# An antibody Fv against a DUF123 domain-containing protein

The starting design is an antibody Fv that sits across a short basic helix and the neighbouring loops of its target, a DUF123 domain-containing protein from Alphaproteobacteria. All structures and binding effects described here come from computation, not experiment.

Target sequence: MARPQFHSCADEIPALGGAYLLLLRLQRSLRPDLKAFANLRLMPGWYVYCGSAYGPGGMRARLKRHLAPQKAPRWHVDHLSLAASTRIAVPVPGGSECTLFAALSSAPDFSIPAPGFGSSDCRRCASHLLLFRTVS

Starting design: VH: QVKLVESGGGVVQPGRSLRLSCEASGFTVSDHYMHWVRQAPGKGLEWVAVITYNSGKKYYADSVKGRFTISRDNSKNTVFMQMDSLRAEDTAVYYCHREDFEEDSLSSYWGQGTLVTVSS VL: DIQMTQSPSTLSASVGDRVTITCRASQFIADELAWYQQKPGKAPKLLIYKASTLDSGVPSRFSGSGSETHFTLTISSLQPDDVATYYCQEYYTTKVTFGQGTKVEIK

Predicted complex (target, then binder):
């Protein structure tokens, strides 16, 4: 990825196929209403969700949805984005969500707070959600 | 093996009440979003209500809000709709509908429907 | 609340014709649009979800396209078994909404 572009709205995001990062800040802990994660509690902090959008409308349509303040919580990540105080999208034209996840998860700054989160159709990734660790 | 069976329909006068039931088999109703969808004779599909899984939040179409109540009884694996203050425009076949949405996939299961007729 | 508008209301075509039905949303719904087929006396049957993904067992002559607010269902070669009413449905919000339906007939 040449230079990352950070978006708080989708107006300038291209309708191309690609991957993306969704940066989400939680100011309060969250217990998402998800049957697969009934015991999960997400602590306050910055989260990164890795996804892709190669379907209709590409990254623009997908990221416009993720940044929207009103929607049915259909995706795992919707539970976070609806509760987030800050939502930022980073498009990666032509990219792969698994490549983005692998790169970020290999860094010591990130942890996997919810194995299996957002990766039900992915065979290679342990998760699509990362928590940015605060330095102690 | 998923099966939904609606019951409780019938003919009633305006202003009266009915209670619809949707008995589920092959799955647990509290694990899914459960909807009621109606279809007036010769007309299109109209969404009526939903009860969400786990926490059981309830949402209603404006045309029925305040008159209809969706609920469930997990011990009977059954979803209900209490219909009060019925009107002629409530005449329809009422379908129970299970919608499974998980990330990028959607599954849709429907019962055969139960007819409610509101007439004097 | 989201309003879903289908056109046309009724469509007559010959066997083998390409048929297109459109559905417009009153606001952004991303790709969260399903198409249902309903035959008389039967419950609706899911054909397409996520605007363009065919449900299992649906013939490949059915296809969907569109995003955001404008969507289409296409039958590439109409067959007698396709005589039915077709509905679009948004599931972007928890209060899902159906279009008013399009009745497809054979000439």
């Amino acid at each position: 990825m040449a230079r990352p572009q950070f978006h708080s709205c989708a107006d300038e995001i291209p309708a191309l196929g690609g991957a993306y990062l969704l940066l989400l800040r939680l100011q309060r802990s969250l217990r998402p209403d998800l049957k697969a994660f009934a015991n999960l509690r997400l602590m306050p902090g910055w989260y990164v969700y890795c996804g892709s959008a190669y379907g209709p409308g590409g990254m623009r349509a997908r990221l416009k949805r993720h940044l929207a303040p009103q929607k049915a919580p259909r995706w795992h990540v919707d539970h976070l984005s609806l509760a987030a105080s800050t939502r930022i999208a980073v498009p990666v034209p032509g990219g792969s969500e698994c490549t983005l996840f692998a790169a970020l998860s290999s860094a010591p700054d990130f942890s996997i707070p919810a194995p299996g989160f957002g990766s039900s159709d992915c065979r290679r990734c342990a998760s699509h959600l990362l928590l940015f660790r605060t330095v102690s | 093996q998923v099966k939904l069976v609606e019951s409780g329909g019938g003919v009633v006068q305006p202003g009266r009440s009915l209670r619809l039931s949707c008995e589920a088999s092959g799955f647990t109703v509290s694990d899914h979003y459960m909807h009621w969808v109606r279809q007036a004779p010769g007309k299109g599909l109209e969404w009526v209500a939903v009860i969400t899984y786990n926490s059981g939040k309830k949402y209603y179409a404006d045309s029925v809000k305040g008159r209809f109540t969706i609920s469930r009884d997990n011990s009977k694996n059954t979803v209900f709709m209490q219909m009060d203050s019925l009107r002629a425009e409530d005449t329809a076949v009422y379908y129970c509908h299970r919608e499974d949405f998980e990330e990028d996939s959607l599954s849709s299961y429907w019962g055969q429907g139960t007819l409610v007729t509101v007439s004097s | 609340d989201i309003q879903m508008t289908q056109s046309p209301s009724t469509l007559s075509a010959s066997v083998g014709d390409r048929v297109t039905i459109t559905c417009r949303a009153s606001q952004f719904i991303a790709d969260e649009l399903a198409w249902y087929q309903q035959k008389p006396g039967k419950a609706p049957k899911l054909l397409i979800y996520k605007a363009s993904t065919l449900d299992s067992g649906v013939p490949s002559r059915f296809s969907g396209s569109g995003s955001e607010t404008h969507f289409t269902l296409t039958i590439s070669s109409l067959q007698p078994d396709d005589v039915a009413t077709y509905y679009c449905q948004e599931y972007y919000t928890t209060k899902v909404t159906f279009g008013q339906g399009t009745k497809v007939e054979i000439k």

HC and LC mark the binder's heavy and light chains, each numbered sequentially rather than by an antibody scheme. CDR-L1 lies against the helix bearing target Arg62 and Arg65. CDR-L3 and CDR-H3 meet the loop around target Arg74 and Trp75, while CDR-H1 and CDR-H2 reach target Asp33 to Lys35.

## HC p.Asp104Tyr, LC p.Glu32Gln and LC p.Ala51Met

HC Asp104 sits near the like-charged target Asp121, and LC Ala51 grazes target Pro56. LC Glu32 forms a salt bridge with target Arg65 and a hydrogen bond to target Trp75.

Predicted target engagement is greatly reduced relative to the start, which remains the working design. No reliable pose emerges. Losing the salt bridge is a plausible cause, though the three substitutions cannot be separated.

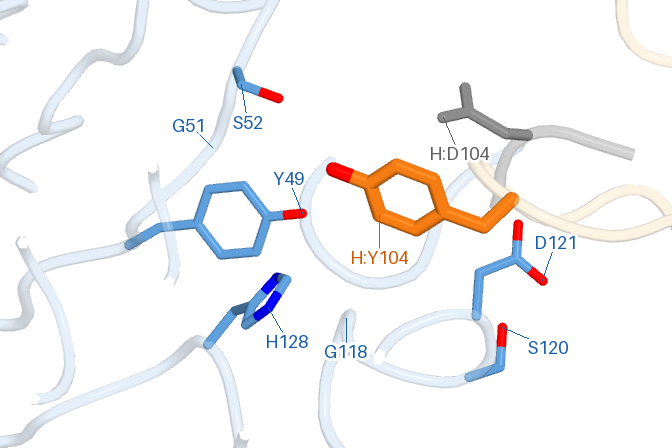
HC p.Asp104Tyr near target Gly118, Ser120 and Asp121, with the old side chain gray, the new one orange and target residues blue. The close-ups each come from a single predicted structure, whose polar contacts are dashed; the text counts only contacts that most of the models share.

## HC p.Tyr33Asn and LC p.Glu32Arg

HC Tyr33, in CDR-H1, brushes target Pro73, while LC Glu32 pairs with target Arg65.

These changes sharply decrease the binder's predicted affinity and leave its placement uncertain. An arginine facing target Arg65 probably turns attraction into repulsion, although the HC substitution may contribute.

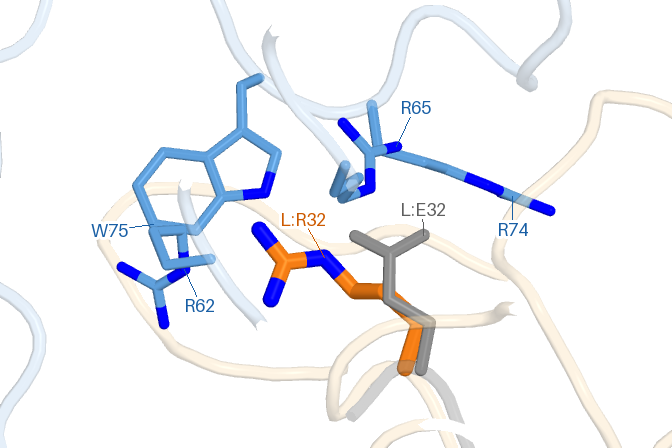
LC p.Glu32Arg, laid onto the working design's pose, with target Arg62, Arg65 and Trp75.

## HC p.Asn54Gln, LC p.Glu32Tyr and LC p.Ser52Tyr

HC Asn54 and LC Ser52 only skim target Asp33 and Pro56, respectively. LC Glu32 holds the bridge to target Arg65.

Predicted binding worsens greatly, with no dependable pose. Tyrosine can stack against arginine, but here it may be a poor replacement for a negative charge.

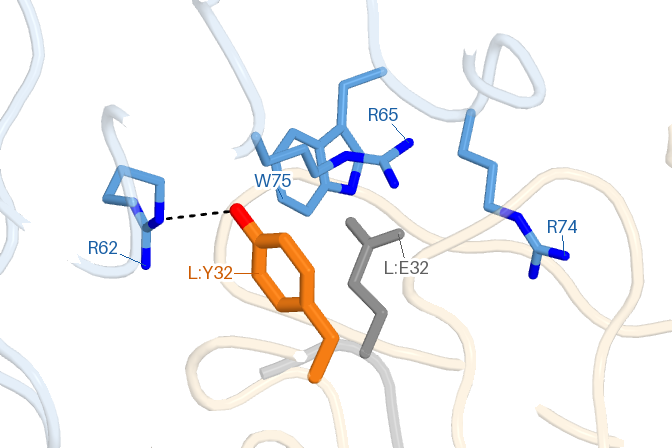
LC p.Glu32Tyr with target Arg62, Arg65 and Trp75.

## LC p.Asp31Arg

LC Asp31, in CDR-L1, forms a salt bridge with target Arg62.

Computed engagement falls far below that of the working design. The Fv cannot be placed with confidence, plausibly because the new positive charge is repelled by the basic helix.

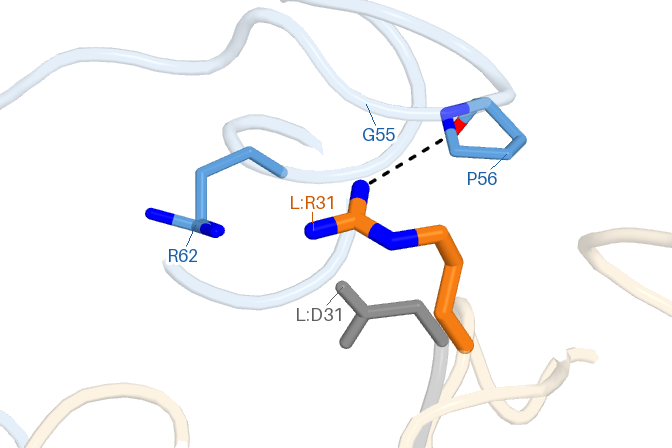
LC p.Asp31Arg with target Gly55, Pro56 and Arg62.

## LC p.Asp31Phe

The same aspartate, paired with target Arg62, gives way to an aromatic ring.

The change greatly increases predicted affinity, and this becomes the working design. LC Phe31 packs against target Pro56, Arg62 and Trp75. Proline, tryptophan and the arginine's aliphatic stem offer a nonpolar surface, and covering it seems worth more than the salt bridge. Elsewhere, HC Tyr53 gains hydrogen bonds to target His79 and the Pro73 backbone, while CDR-H3 loses some packing.

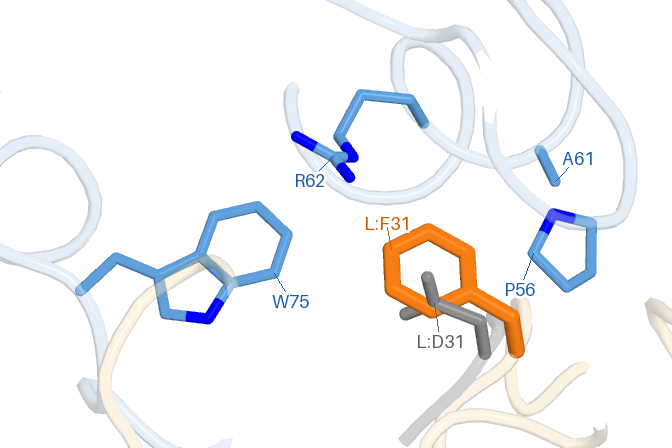
LC p.Asp31Phe with target Pro56, Ala61, Arg62 and Trp75.

## HC p.Asp104Glu and LC p.Tyr92Phe

HC Asp104 lies close to target Asp121. LC Tyr92, in CDR-L3, rests on target Arg65 and Lys71 and hydrogen-bonds to the backbone of target Gln70 and Ala72.

Modelled binding improves, and both substitutions are carried forward. LC Phe92 keeps those contacts except the bond to target Gln70, while HC Glu104 only grazes target Asp121. Eased repulsion may explain the gain, but neither substitution is tested alone.

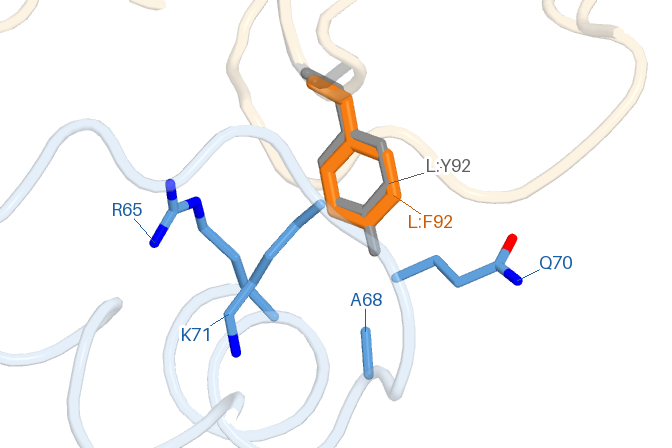
LC p.Tyr92Phe with target Arg65, Gln70 and Lys71.

## HC p.Phe101Glu, LC p.Phe92Trp and LC p.Thr93Leu

HC Phe101 lies against target Arg74, and LC Phe92 against target Arg65 and Lys71. LC Thr93 lightly touches target Ala72 and Arg74.

Predicted engagement is reduced relative to the working design. HC Glu101 gains a salt bridge with target Arg74, and LC Trp92 reaches target Ala68. However, LC Glu32 loses its packing on target Arg65, and LC Glu68 its bridge to target Arg60. The new contacts may come at the expense of the fit along the helix.

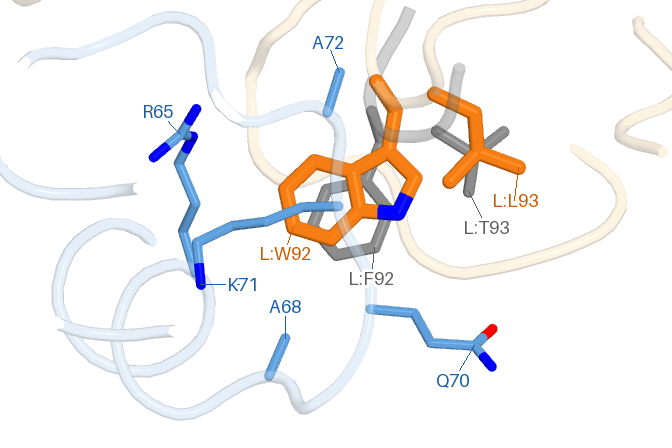
LC p.Phe92Trp and LC p.Thr93Leu with target Arg65, Ala68, Lys71 and Ala72.

## LC p.Phe28Val and LC p.Phe92Tyr

LC Phe28 covers target Ala61, Lys64 and Arg65 on the helix. LC Phe92 leans on target Arg65 and Lys71.

The pair steeply decreases computed affinity, and no trustworthy pose results. Earlier designs accommodate LC Tyr92, so suspicion falls on valine, which is probably too short to span the helix face.

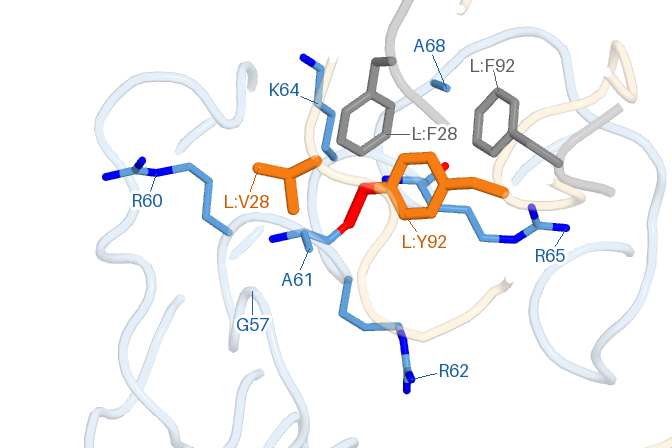
LC p.Phe92Tyr and LC p.Phe28Val with target Ala61, Lys64, Arg65 and Ala68.

## HC p.Ser55Arg and LC p.Tyr91Met

HC Ser55 hydrogen-bonds to target Asp33, and LC Tyr91 bonds through its backbone to target Arg74.

Predicted binding holds, and the working design is unchanged. LC Met91 keeps the backbone bond, which needs no ring. HC Arg55 reaches the backbone of target Arg31, and CDR-H3 gains contacts as HC Tyr53 loses them, so the shifts may cancel.

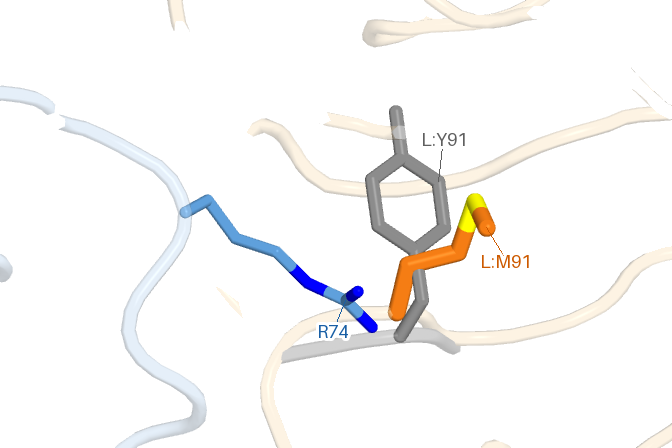
LC p.Tyr91Met with target Arg74.

## HC p.Glu104Tyr and LC p.Phe31Ile

HC Glu104 just reaches target Asp121, while LC Phe31 spans target Pro56, Arg62 and Trp75.

Modelled engagement is reduced relative to the working design. HC Tyr104 settles against target Asp121, but LC Ile31 retains only target Pro56. This suggests that the patch needs a ring's reach as well as hydrophobicity, though the tyrosine may share responsibility.

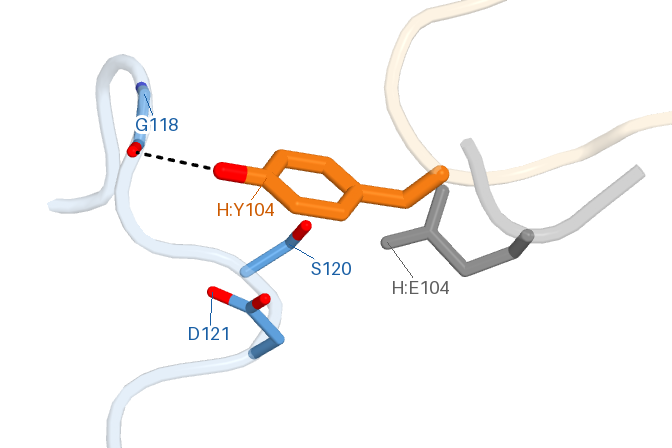
HC p.Glu104Tyr with target Gly118, Ser120 and Asp121.

## HC p.Phe101Ile

HC Phe101, in CDR-H3, rests against target Arg74.

The change leaves predicted affinity about the same and is not adopted. Isoleucine packs against the same arginine, so an aromatic ring appears unnecessary here. HC Tyr53 again loses its contacts without an evident net cost.

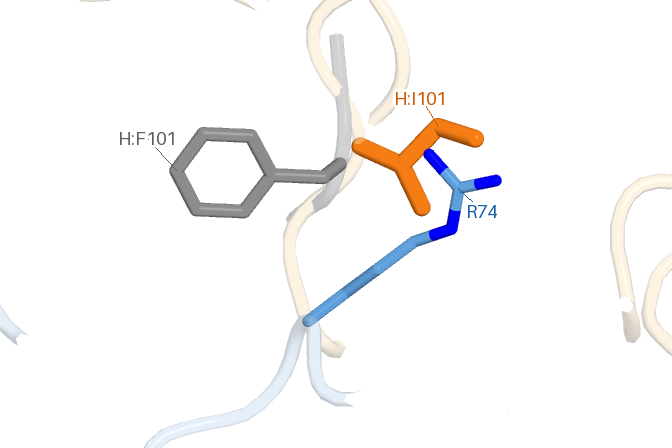
HC p.Phe101Ile with target Arg74.

## HC p.Asn54Glu, HC p.Glu103Gln and LC p.Thr93Ala

HC Asn54 hydrogen-bonds to target Asp33, HC Glu103 lies on target Trp75, and LC Thr93 skims target Ala72 and Arg74.

Computed binding holds, and the working design stays. HC Glu54 puts a like charge beside target Asp33, HC Gln103 makes a backbone bond to target Trp75, and LC Ala93 remains peripheral. These positions seem tolerant, unless opposing effects offset each other.

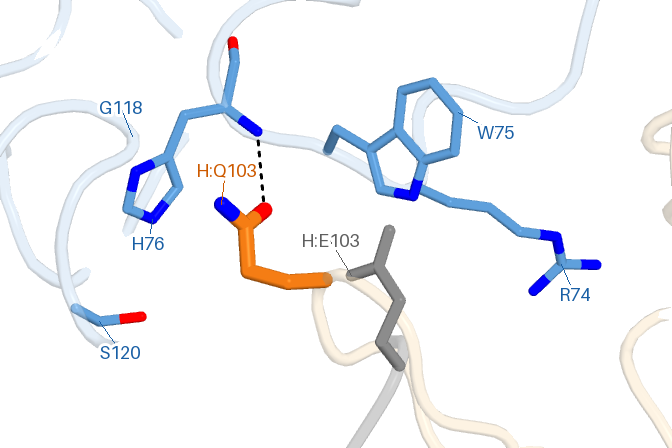
HC p.Glu103Gln, with the old binder laid onto the new pose, beside target Arg74, Trp75 and His76.

## HC p.Glu99Asp

HC Glu99, in CDR-H3, forms a salt bridge with target Arg74.

Predicted engagement is comparable to that of the working design, which is retained. The shorter aspartate makes no lasting target contact, suggesting that this bridge adds little.

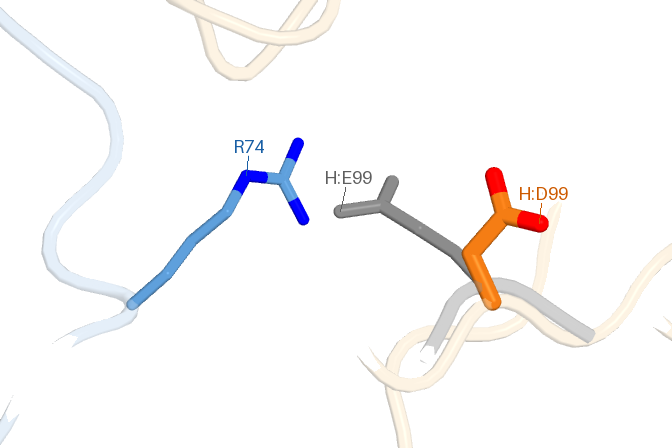
HC p.Glu99Asp with target Arg74.

## HC p.Tyr53Ala, HC p.Ser105Asp and LC p.Glu32Asp

HC Tyr53, in CDR-H2, touches target Leu34 and bonds to target His79 and the Pro73 backbone. HC Ser105 has no stable contact, and LC Glu32 pairs with target Arg65.

Together the changes increase predicted affinity, and all three enter the working design. LC Asp32 preserves the salt bridge, HC Ala53 merely brushes target Asp33, and HC Asp105 sits near the like-charged target Asp121. These local contacts do not explain the gain. It may come from HC Glu103, which now packs against and hydrogen-bonds to target His76, but no single substitution can be credited.

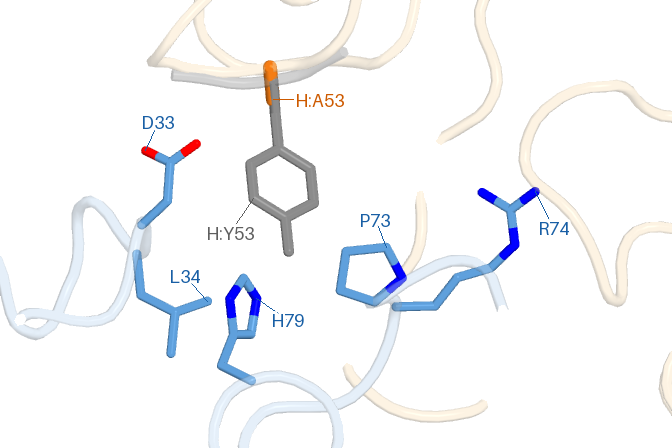
HC p.Tyr53Ala with target Asp33, Leu34, Pro73 and His79.

## LC p.Phe28Gly and LC p.Val96Ile

LC Phe28 lies across target Ala61, Lys64 and Arg65, whereas LC Val96 scarcely meets target Arg74.

Predicted binding worsens severely, with no well-defined pose. Glycine removes the side chain and may loosen CDR-L1. As with valine at this position, the missing ring is the likeliest cause, though it is not isolated.

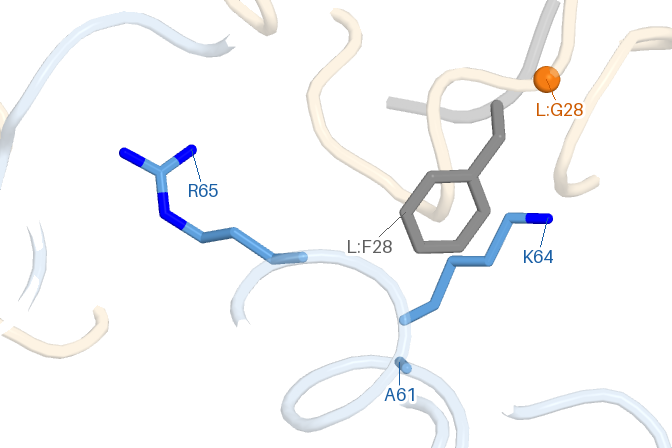
LC p.Phe28Gly with target Ala61, Lys64 and Arg65.

## HC p.Ser108Asp and LC p.Phe31Asp

HC Ser108 makes no consistent contact, while LC Phe31 now covers target Pro56, Ala61, Arg62 and Trp75.

Computed engagement is greatly reduced relative to the working design. HC Asp108 remains unengaged, and LC Asp31 only grazes target Arg62 without restoring its original salt bridge. The bridges from HC Glu104 to target Arg62 and from LC Glu68 to target Arg60 also disappear. The ring probably helps seat the surrounding interface.

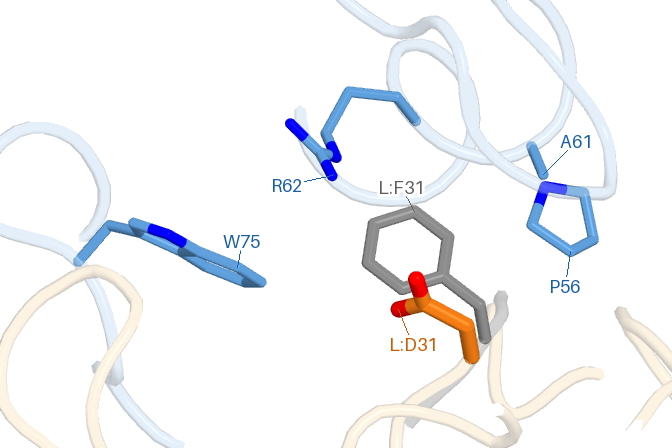
LC p.Phe31Asp with target Pro56, Ala61, Arg62 and Trp75.

## The resulting design and what the target wants

The best design overall carries HC p.Tyr53Ala, p.Asp104Glu and p.Ser105Asp with LC p.Asp31Phe, p.Glu32Asp and p.Tyr92Phe. It is predicted to bind far better than the start, and its interface is modelled with confidence.

Final sequence: VH: QVKLVESGGGVVQPGRSLRLSCEASGFTVSDHYMHWVRQAPGKGLEWVAVITANSGKKYYADSVKGRFTISRDNSKNTVFMQMDSLRAEDTAVYYCHREDFEEEDLSSYWGQGTLVTVSS VL: DIQMTQSPSTLSASVGDRVTITCRASQFIAFDLAWYQQKPGKAPKLLIYKASTLDSGVPSRFSGSGSETHFTLTISSLQPDDVATYYCQEYFTTKVTFGQGTKVEIK

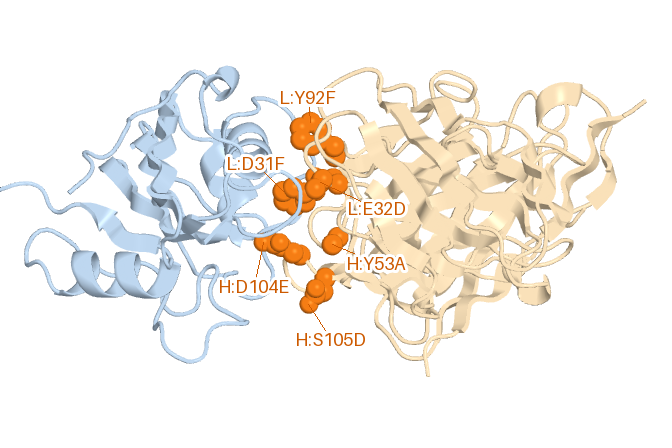
The whole final complex, with the target pale blue, the binder pale orange and side chains that differ from the start as orange spheres.

The predictions favor an interface carried by CDR-L1, with aromatic rings and an acid against the target's basic helix. The clearest evidence is for phenylalanine at LC 31, over target Pro56, Arg62 and Trp75. Designs with several substitutions also point to phenylalanine at LC 28 and to aspartate or glutamate at LC 32, paired with target Arg65.

Around this core, LC Phe92 rests on target Arg65 and Lys71, HC Glu103 bonds to target His76, HC Glu104 pairs with target Arg62, and framework LC Glu68 bridges target Arg60 and Lys64. CDR-H2 appears more forgiving, as do HC 99, HC 101 and LC 91 beside target Arg74.

The predictions disfavor a charged residue at LC 31, a small one at LC 28 and the loss of the acid at LC 32. Even on this basic surface, they do not reward every salt bridge, and they favor designs that keep the aromatic packing along the helix intact.